# Editing a nanobody against a phage tail protein

The target is a phage tail protein from bacteria, possibly a single domain of it: MTTKIIAVSGGFYFFGTEVKAPDGYVSLKSAAMFGGFGGGKGLPGVSRGDKSATVTLDRFDADEELFFPLTAVFAVMPSIDLYAFKGTTIR

The starting nanobody, numbered sequentially along its chain: EVQLVESGGGLVQAGGSLRLFCAASGFTLGNSLMAWLRQAPGKRREWVALIGGDTPLAYADSVKDRFTISRDNAKNTVSLQMNSLKPEDTAIYFCARRLSDGSWLWGQGTQVTVSS

Predicted structure:
């Protein structure tokens, strides 16, 4: 999957489409930041699109690519397209 | 009153450097999520940089490796170091703080003009 959830320092999570990045970065386009998530199985459940899962996204400009220094990134997780997911609220 | 106030903008030649400051008044920044955004004439406001706690979290492609976001909690400020400035960096620069309800508190902005 090219759509990813990334976990970064300070307990923040971002969703977007992973694109080619220079060494030392992870890059997302069409990025959003998590406002919160819920449902039975936590973040893995959101990433799979479980029926009970919910997520709130704060969307960045759709044309923006955000470059995250690898020193800030704890994890990169494959994800369904959360913009198409019924459990997603965009705010 | 609770507000963010940007300063440090001005006129600078291409290739030059400038440092912007964002001061919080009426509250303590702490480890809150802070951002710089910018808006050029006739364009939408765009994200420039994000910081969470003391850690820079993200930069726009157009500014990565040239701009650095940082926090000074002793001075209750966030700053943006801008190096290798280009005319396309000309914009009003805004500081923003993420609030607990998911909205943003915005400053009034500071003008940066980069001449060739």
């Amino acid at each position: 999957m090219t759509t990813k959830i990334i976990a970064v320092s300070g307990g923040f999570y971002f969703f977007g489409t992973e694109v080619k990045a220079p060494d030392g970065y992870v890059s997302l386009k069409s990025a959003a930041m998590f406002g919160g998530f819920g449902g039975g199985k936590g973040l893995p459940g959101v990433s799979r699109g479980d029926k009970s899962a919910t997520v709130t996204l704060d969307r960045f400009d759709a044309d923006e690519e955000l470059f995250f220094p690898l020193t800030a990134v704890f994890a990169v997780m494959p994800s369904i397209d959360l913009y198409a997911f019924k459990g997603t609220t965009i705010r | 009153e609770v507000q963010l106030v940007e300063s440090g903008g001005g006129l600078v030649q291409a290739g030059g450097s400038l440092r912007l400051f964002c001061a919080a008044s009426g509250f303590t920044l702490g480890n809150s999520l802070m951002a710089w955004l910018r808006q050029a004439p006739g364009k939408r406001r765009e994200w420039v940089a994000l910081i969470g706690g003391d850690t820079p979290l993200a930069y726009a492609d157009s500014v990565k490796d040239r701009f650095t976001i940082s926090r000074d909690n002793a001075k209750n400020t966030v700053s943006l170091q801008m190096n290798s400035l280009k005319p396309e960096d000309t914009a009003i620069y805004f500081c923003a703080r993420r609030l607990s309800d998911g909205s943003w508190l915005w400053g009034q902005g500071t003008q940066v003009t980069v001449s060739s």

All structures and binding effects described here are computed, not measured.

## CDR2 and the target's strands

The first design makes the edit Ala58Lys in CDR2, where the alanine rests against target Leu66 and Phe68. Predicted binding is weaker, and the starting nanobody remains the incumbent, the best design so far. The complex cannot be modelled reliably, but a long, charged side chain probably suits this nonpolar patch poorly.

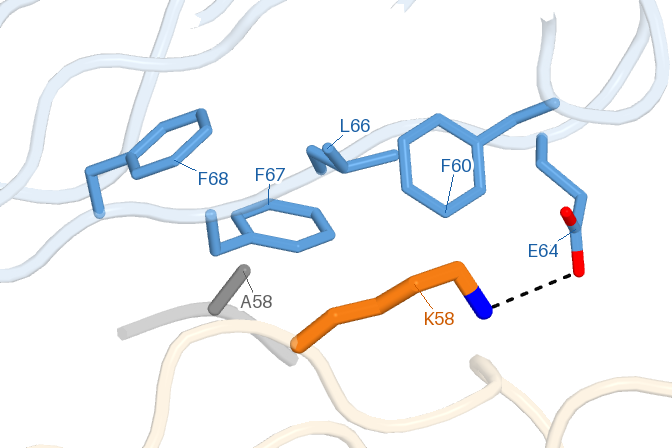
Binder Ala58Lys, with the old side chain gray, the new one orange, and target Phe60, Glu64, Leu66, Phe67 and Phe68 blue. Here and below, any dashes link polar atoms that lie close in one sampled model; the description keeps to bonds found in a majority of the models.

Next door, Leu57Arg replaces a leucine lying on target Val8, Ser9 and Phe12. The edit is predicted to weaken binding and is dropped. No dependable pose emerges; the likely cost is putting a charge where leucine covers a largely hydrophobic surface.

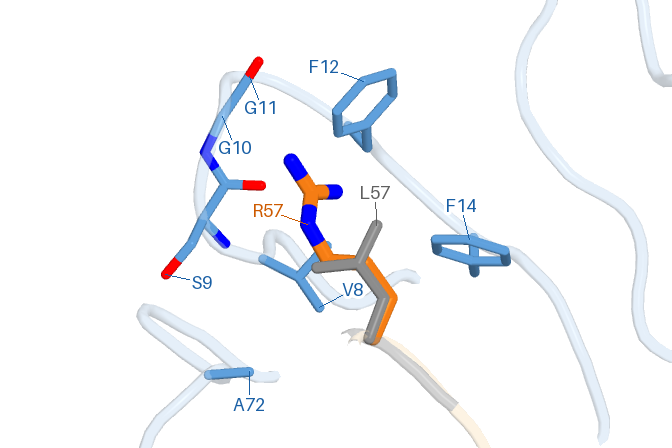
Binder Leu57Arg, laid onto the earlier design's pose, near target Val8, Ser9, Phe12 and Phe14.

Ala58Val returns to the alanine facing target Leu66 and Phe68. It is predicted to be harmless but no improvement, so alanine stays. Valine keeps both contacts and reaches target Phe14, while binder Asp101 loses its backbone hydrogen bond to target Arg91. The site seems to tolerate a little more hydrocarbon without needing it.

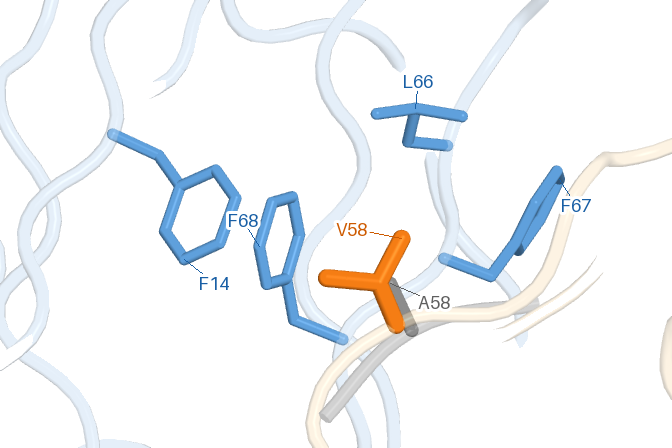
Binder Ala58Val among target Phe14, Leu66, Phe67 and Phe68.

Tyr59Ile changes a CDR2 residue whose backbone hydrogen-bonds to the backbone of target Phe67. Predicted binding is stronger, and this design becomes the incumbent. That bond persists, and the β-branched isoleucine may favor the extended conformation it needs.

Elsewhere, binder Trp47 meets target Leu66, binder Lys64 meets target Tyr25, and binder Arg98 bonds to the backbone of target Phe34. Binder Leu50, Thr55 and Asp65 let go of target Phe60, Ala72 and Tyr25, respectively.

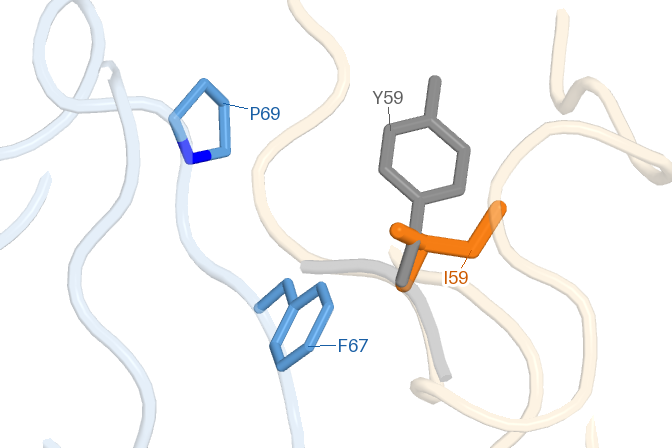
Binder Tyr59Ile beside target Phe67 and Pro69.

## Around target Phe12, Phe14 and Met33

With Ile59 carried forward, Leu50Arg replaces the CDR2 leucine that leans on target Phe14. This design is predicted to bind far more weakly and is discarded. Its placement is uncertain, but arginine plausibly brings too much length, and a poorly solvated charge, to an aromatic patch.

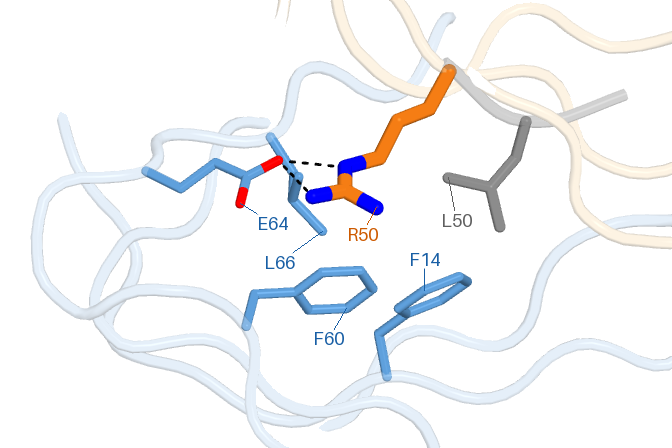
Binder Leu50Arg with target Phe14, Phe60, Glu64 and Leu66.

In CDR1, Leu33Arg alters a leucine nestled against target Phe12 and Met33. Predicted binding is much weaker, so the leucine stays. There is no trustworthy complex to inspect, though phenylalanine and methionine would offer little to repay stripping water from a charged group.

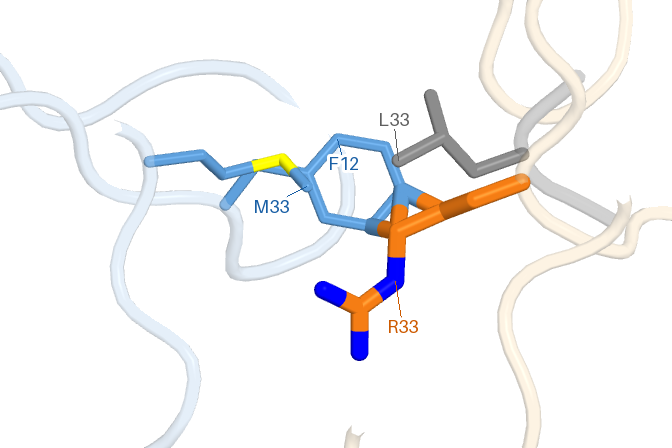
Binder Leu33Arg facing target Phe12 and Met33.

Arg98Ile moves to CDR3. The arginine touches target Met33, hydrogen-bonds to the backbone of target Phe34 and forms a salt bridge with target Asp58, while lying near the like-charged target Arg91. The edit is predicted to be harmful and is not kept. The pose is unresolved, but losing the polar bonds probably outweighs any relief from repulsion.

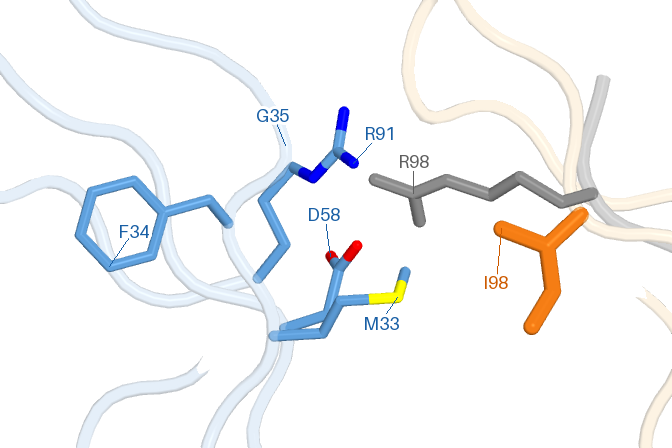
Binder Arg98Ile with target Met33, Phe34, Gly35, Asp58 and Arg91.

Leu50Val shortens the leucine on target Phe14 by one carbon. The design is predicted to bind far more tightly and takes over as incumbent. Valine itself only grazes that ring, but the binder's framework Trp47 now contacts it and hydrogen-bonds to the backbone of target Ala31. The smaller side chain probably lets the tryptophan settle in, a gain that survives binder Arg44 approaching the like-charged target Arg59.

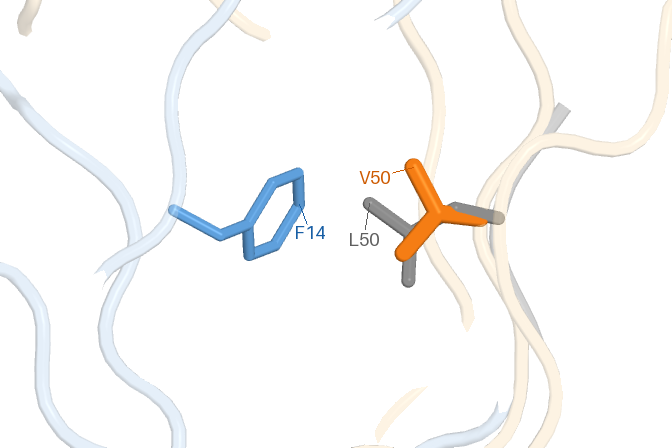
Binder Leu50Val next to target Phe14.

## The backbone pairing and the CDR1 contact

On the incumbent carrying Val50 and Ile59, Ile59Ala trims the residue paired with the backbone of target Phe67. Predicted binding is weaker, and isoleucine is retained. Alanine makes the same hydrogen bond, so the contacts do not explain the loss; its lower preference for strand geometry might.

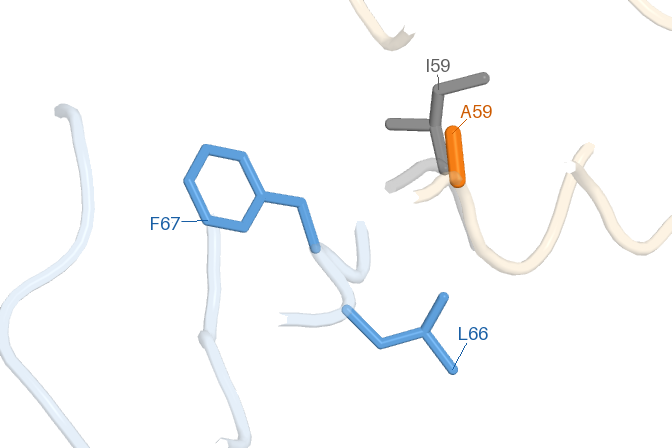
Binder Ile59Ala alongside target Leu66 and Phe67.

Leu33Asn puts an amide of similar size in place of the leucine on target Phe12 and Met33. This is predicted to weaken binding greatly, and the incumbent stands. No reliable arrangement is found, but the result suggests that even uncharged polarity is unwelcome here.

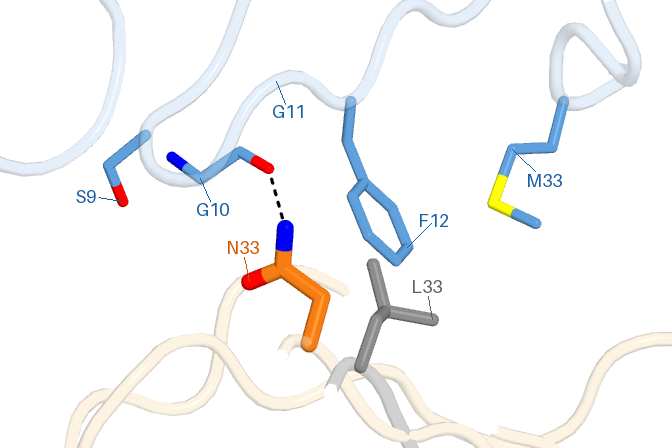
Binder Leu33Asn near target Ser9, Gly10, Gly11, Phe12 and Met33.

## The CDR2 turn and neighboring contacts

Asp54Asn and Pro56Leu arrive together in CDR2. The aspartate has no lasting contact with the target, and the proline only brushes target Pro69 and Ala72. The pair is predicted to be helpful, and both edits enter the incumbent. Binder Leu56 now sits against target Pro69, while binder Asn54 still has no steady partner. Added nonpolar contact is a plausible reason, but neither edit is tested alone.

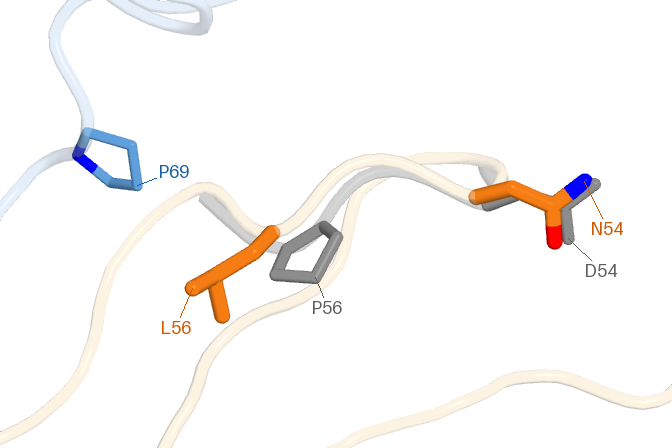
Binder Pro56Leu and Asp54Asn, with target Pro69.

Another design combines Leu33Val, at the contact with target Phe12 and Met33, with Ser103Ala, at a CDR3 serine that skims target Arg91. Predicted binding is weaker, so neither is adopted. Valine keeps target Phe12 but misses Met33, and alanine's contact is as marginal as serine's. Binder Trp47 leaves target Phe14, and binder Arg98 loses a hydrogen bond that the incumbent makes to the backbone of target Gly35. Valine may be too short, although the two effects cannot be separated.

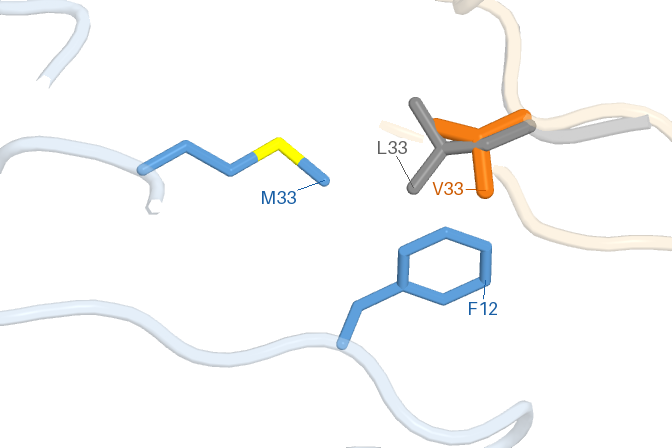
Binder Leu33Val with target Phe12 and Met33.

Ile59Trp places an indole on the residue whose backbone pairs with target Phe67. The design is predicted to bind much more weakly and is set aside. Tryptophan preserves the hydrogen bond and even adds packing against target Tyr25 and Phe67, so the contacts do not account for the result. Its bulk may strain a pairing that the compact isoleucine supports.

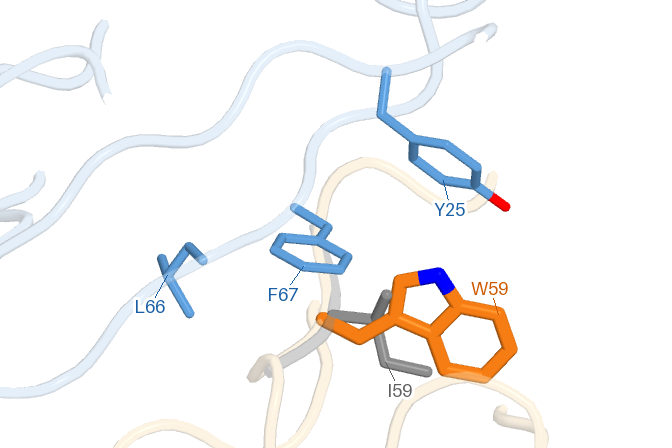
Binder Ile59Trp beside target Tyr25, Leu66 and Phe67.

Thr55Asp introduces a charge at a CDR2 threonine in glancing contact with target Ala72. Predicted binding is essentially unchanged, and the incumbent keeps threonine. Aspartate finds no steady partner, and binder Leu57 slips off target Val8 and Ser9. Binder Arg98 trades its bond to target Gly35 for a salt bridge with target Asp58, close to target Arg91. These shifts may offset one another, with the new charge left in solvent.

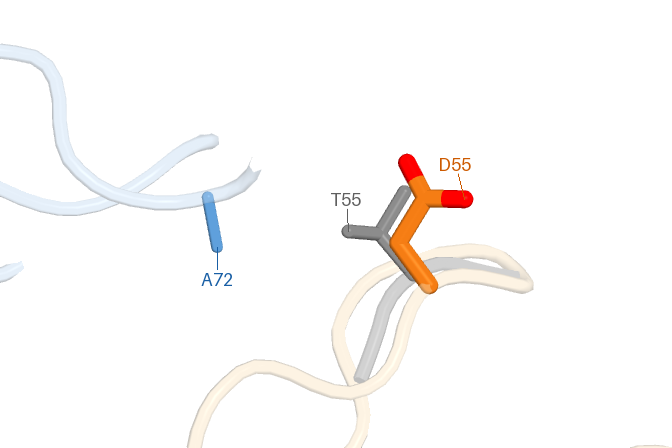
Binder Thr55Asp near target Ala72.

## CDR3 and the hydrophobic face

Trp104Tyr changes a CDR3 tryptophan that lies against target Met33 and Asp58 and hydrogen-bonds to the latter. The edit is predicted to weaken binding, so tryptophan stays. Tyrosine keeps both interactions with the aspartate but loses the methionine, and binder Trp47 loses its bond to target Ala31. The larger ring seems better able to serve the polar and nonpolar partners at once.

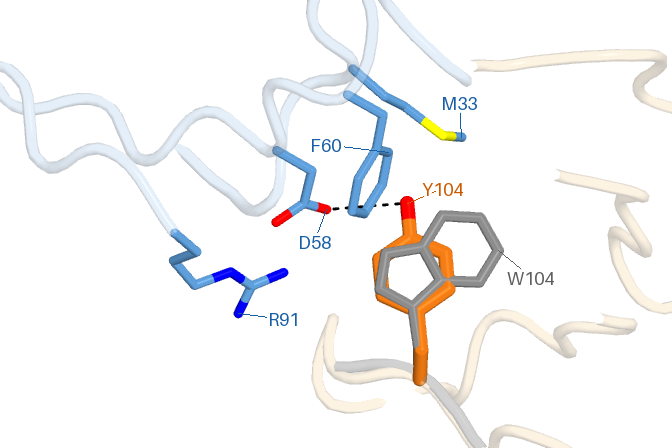
Binder Trp104Tyr among target Met33, Asp58, Phe60 and Arg91.

Leu57Ser replaces the CDR2 leucine that now covers target Val8 and Ser9. Predicted binding is far weaker, leaving the incumbent in place. The binder cannot be positioned with confidence. Together with the arginine result, this suggests that the site needs a substantial nonpolar side chain.

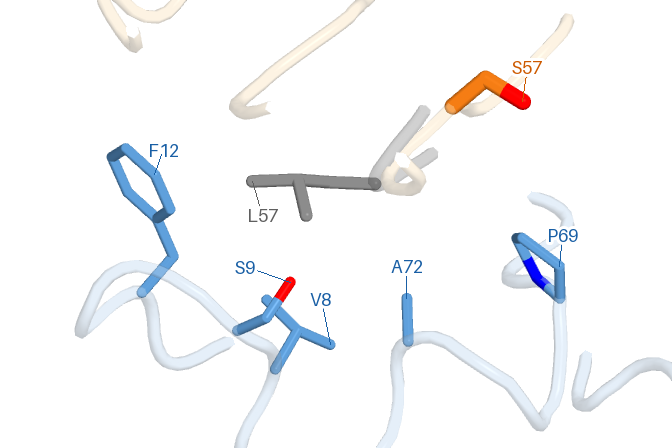
Binder Leu57Ser with target Val8, Ser9, Phe12, Pro69 and Ala72.

Leu33Asn is made again at the contact with target Phe12 and Met33, this time in a binder carrying Asn54 and Leu56. It is predicted to be very harmful and is rejected. Asparagine touches target Phe12 but not Met33, and binder Trp47 loses both target Phe14 and its bond to target Ala31. Binder Arg98 swaps its bond to target Gly35 for a salt bridge with target Asp58, near target Arg91. The leucine probably helps seat the surrounding interface as well as making its own contacts.

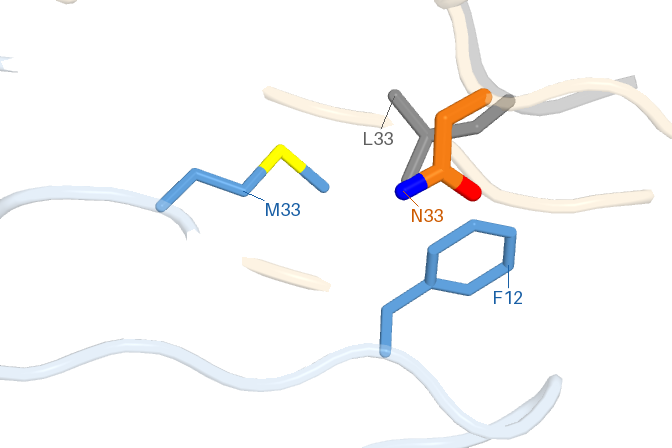
Binder Leu33Asn facing target Phe12 and Met33.

## The interface as a whole

The best design carries Leu50Val, Asp54Asn, Pro56Leu and Tyr59Ile. It is predicted to bind far more tightly than the starting nanobody, and its interface is modelled with confidence.

Its sequence: EVQLVESGGGLVQAGGSLRLFCAASGFTLGNSLMAWLRQAPGKRREWVAVIGGNTLLAIADSVKDRFTISRDNAKNTVSLQMNSLKPEDTAIYFCARRLSDGSWLWGQGTQVTVSS

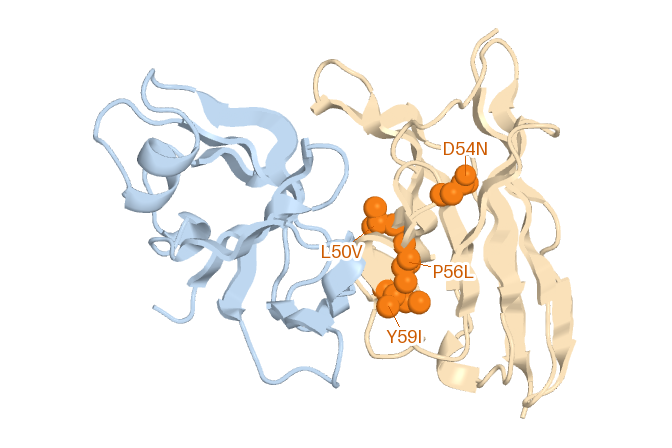
The whole final complex, with the target pale blue, the binder pale orange and the side chains that differ from the start as orange spheres.

The predictions favor a binder that covers this target's hydrophobic strands with nonpolar side chains of well-matched size. That means leucine at binder position 33 for target Phe12 and Met33, leucine at 57 for target Val8 and Ser9, and alanine or valine at 58 for target Leu66 and Phe68. Valine is preferred at 50, apparently leaving room for binder Trp47 to span target Phe14, Met33, Phe60 and Leu66. Binder Leu56 and Asn54 are favored as a pair, while position 55 tolerates a negative charge.

Hydrogen bonds complete the modelled interface. Binder residues 59 and 61 pair with the backbone of target Phe67 and Glu65, and isoleucine is the best side chain tried at 59. In CDR3, the predictions favor Arg98, which reaches the backbone of target Phe34 and Gly35, and Trp104, which bridges target Met33 and Asp58. They argue against positive charge at binder positions 33, 50, 57 and 58, small polar residues at 33 and 57, and either a tiny or a very bulky side chain at 59.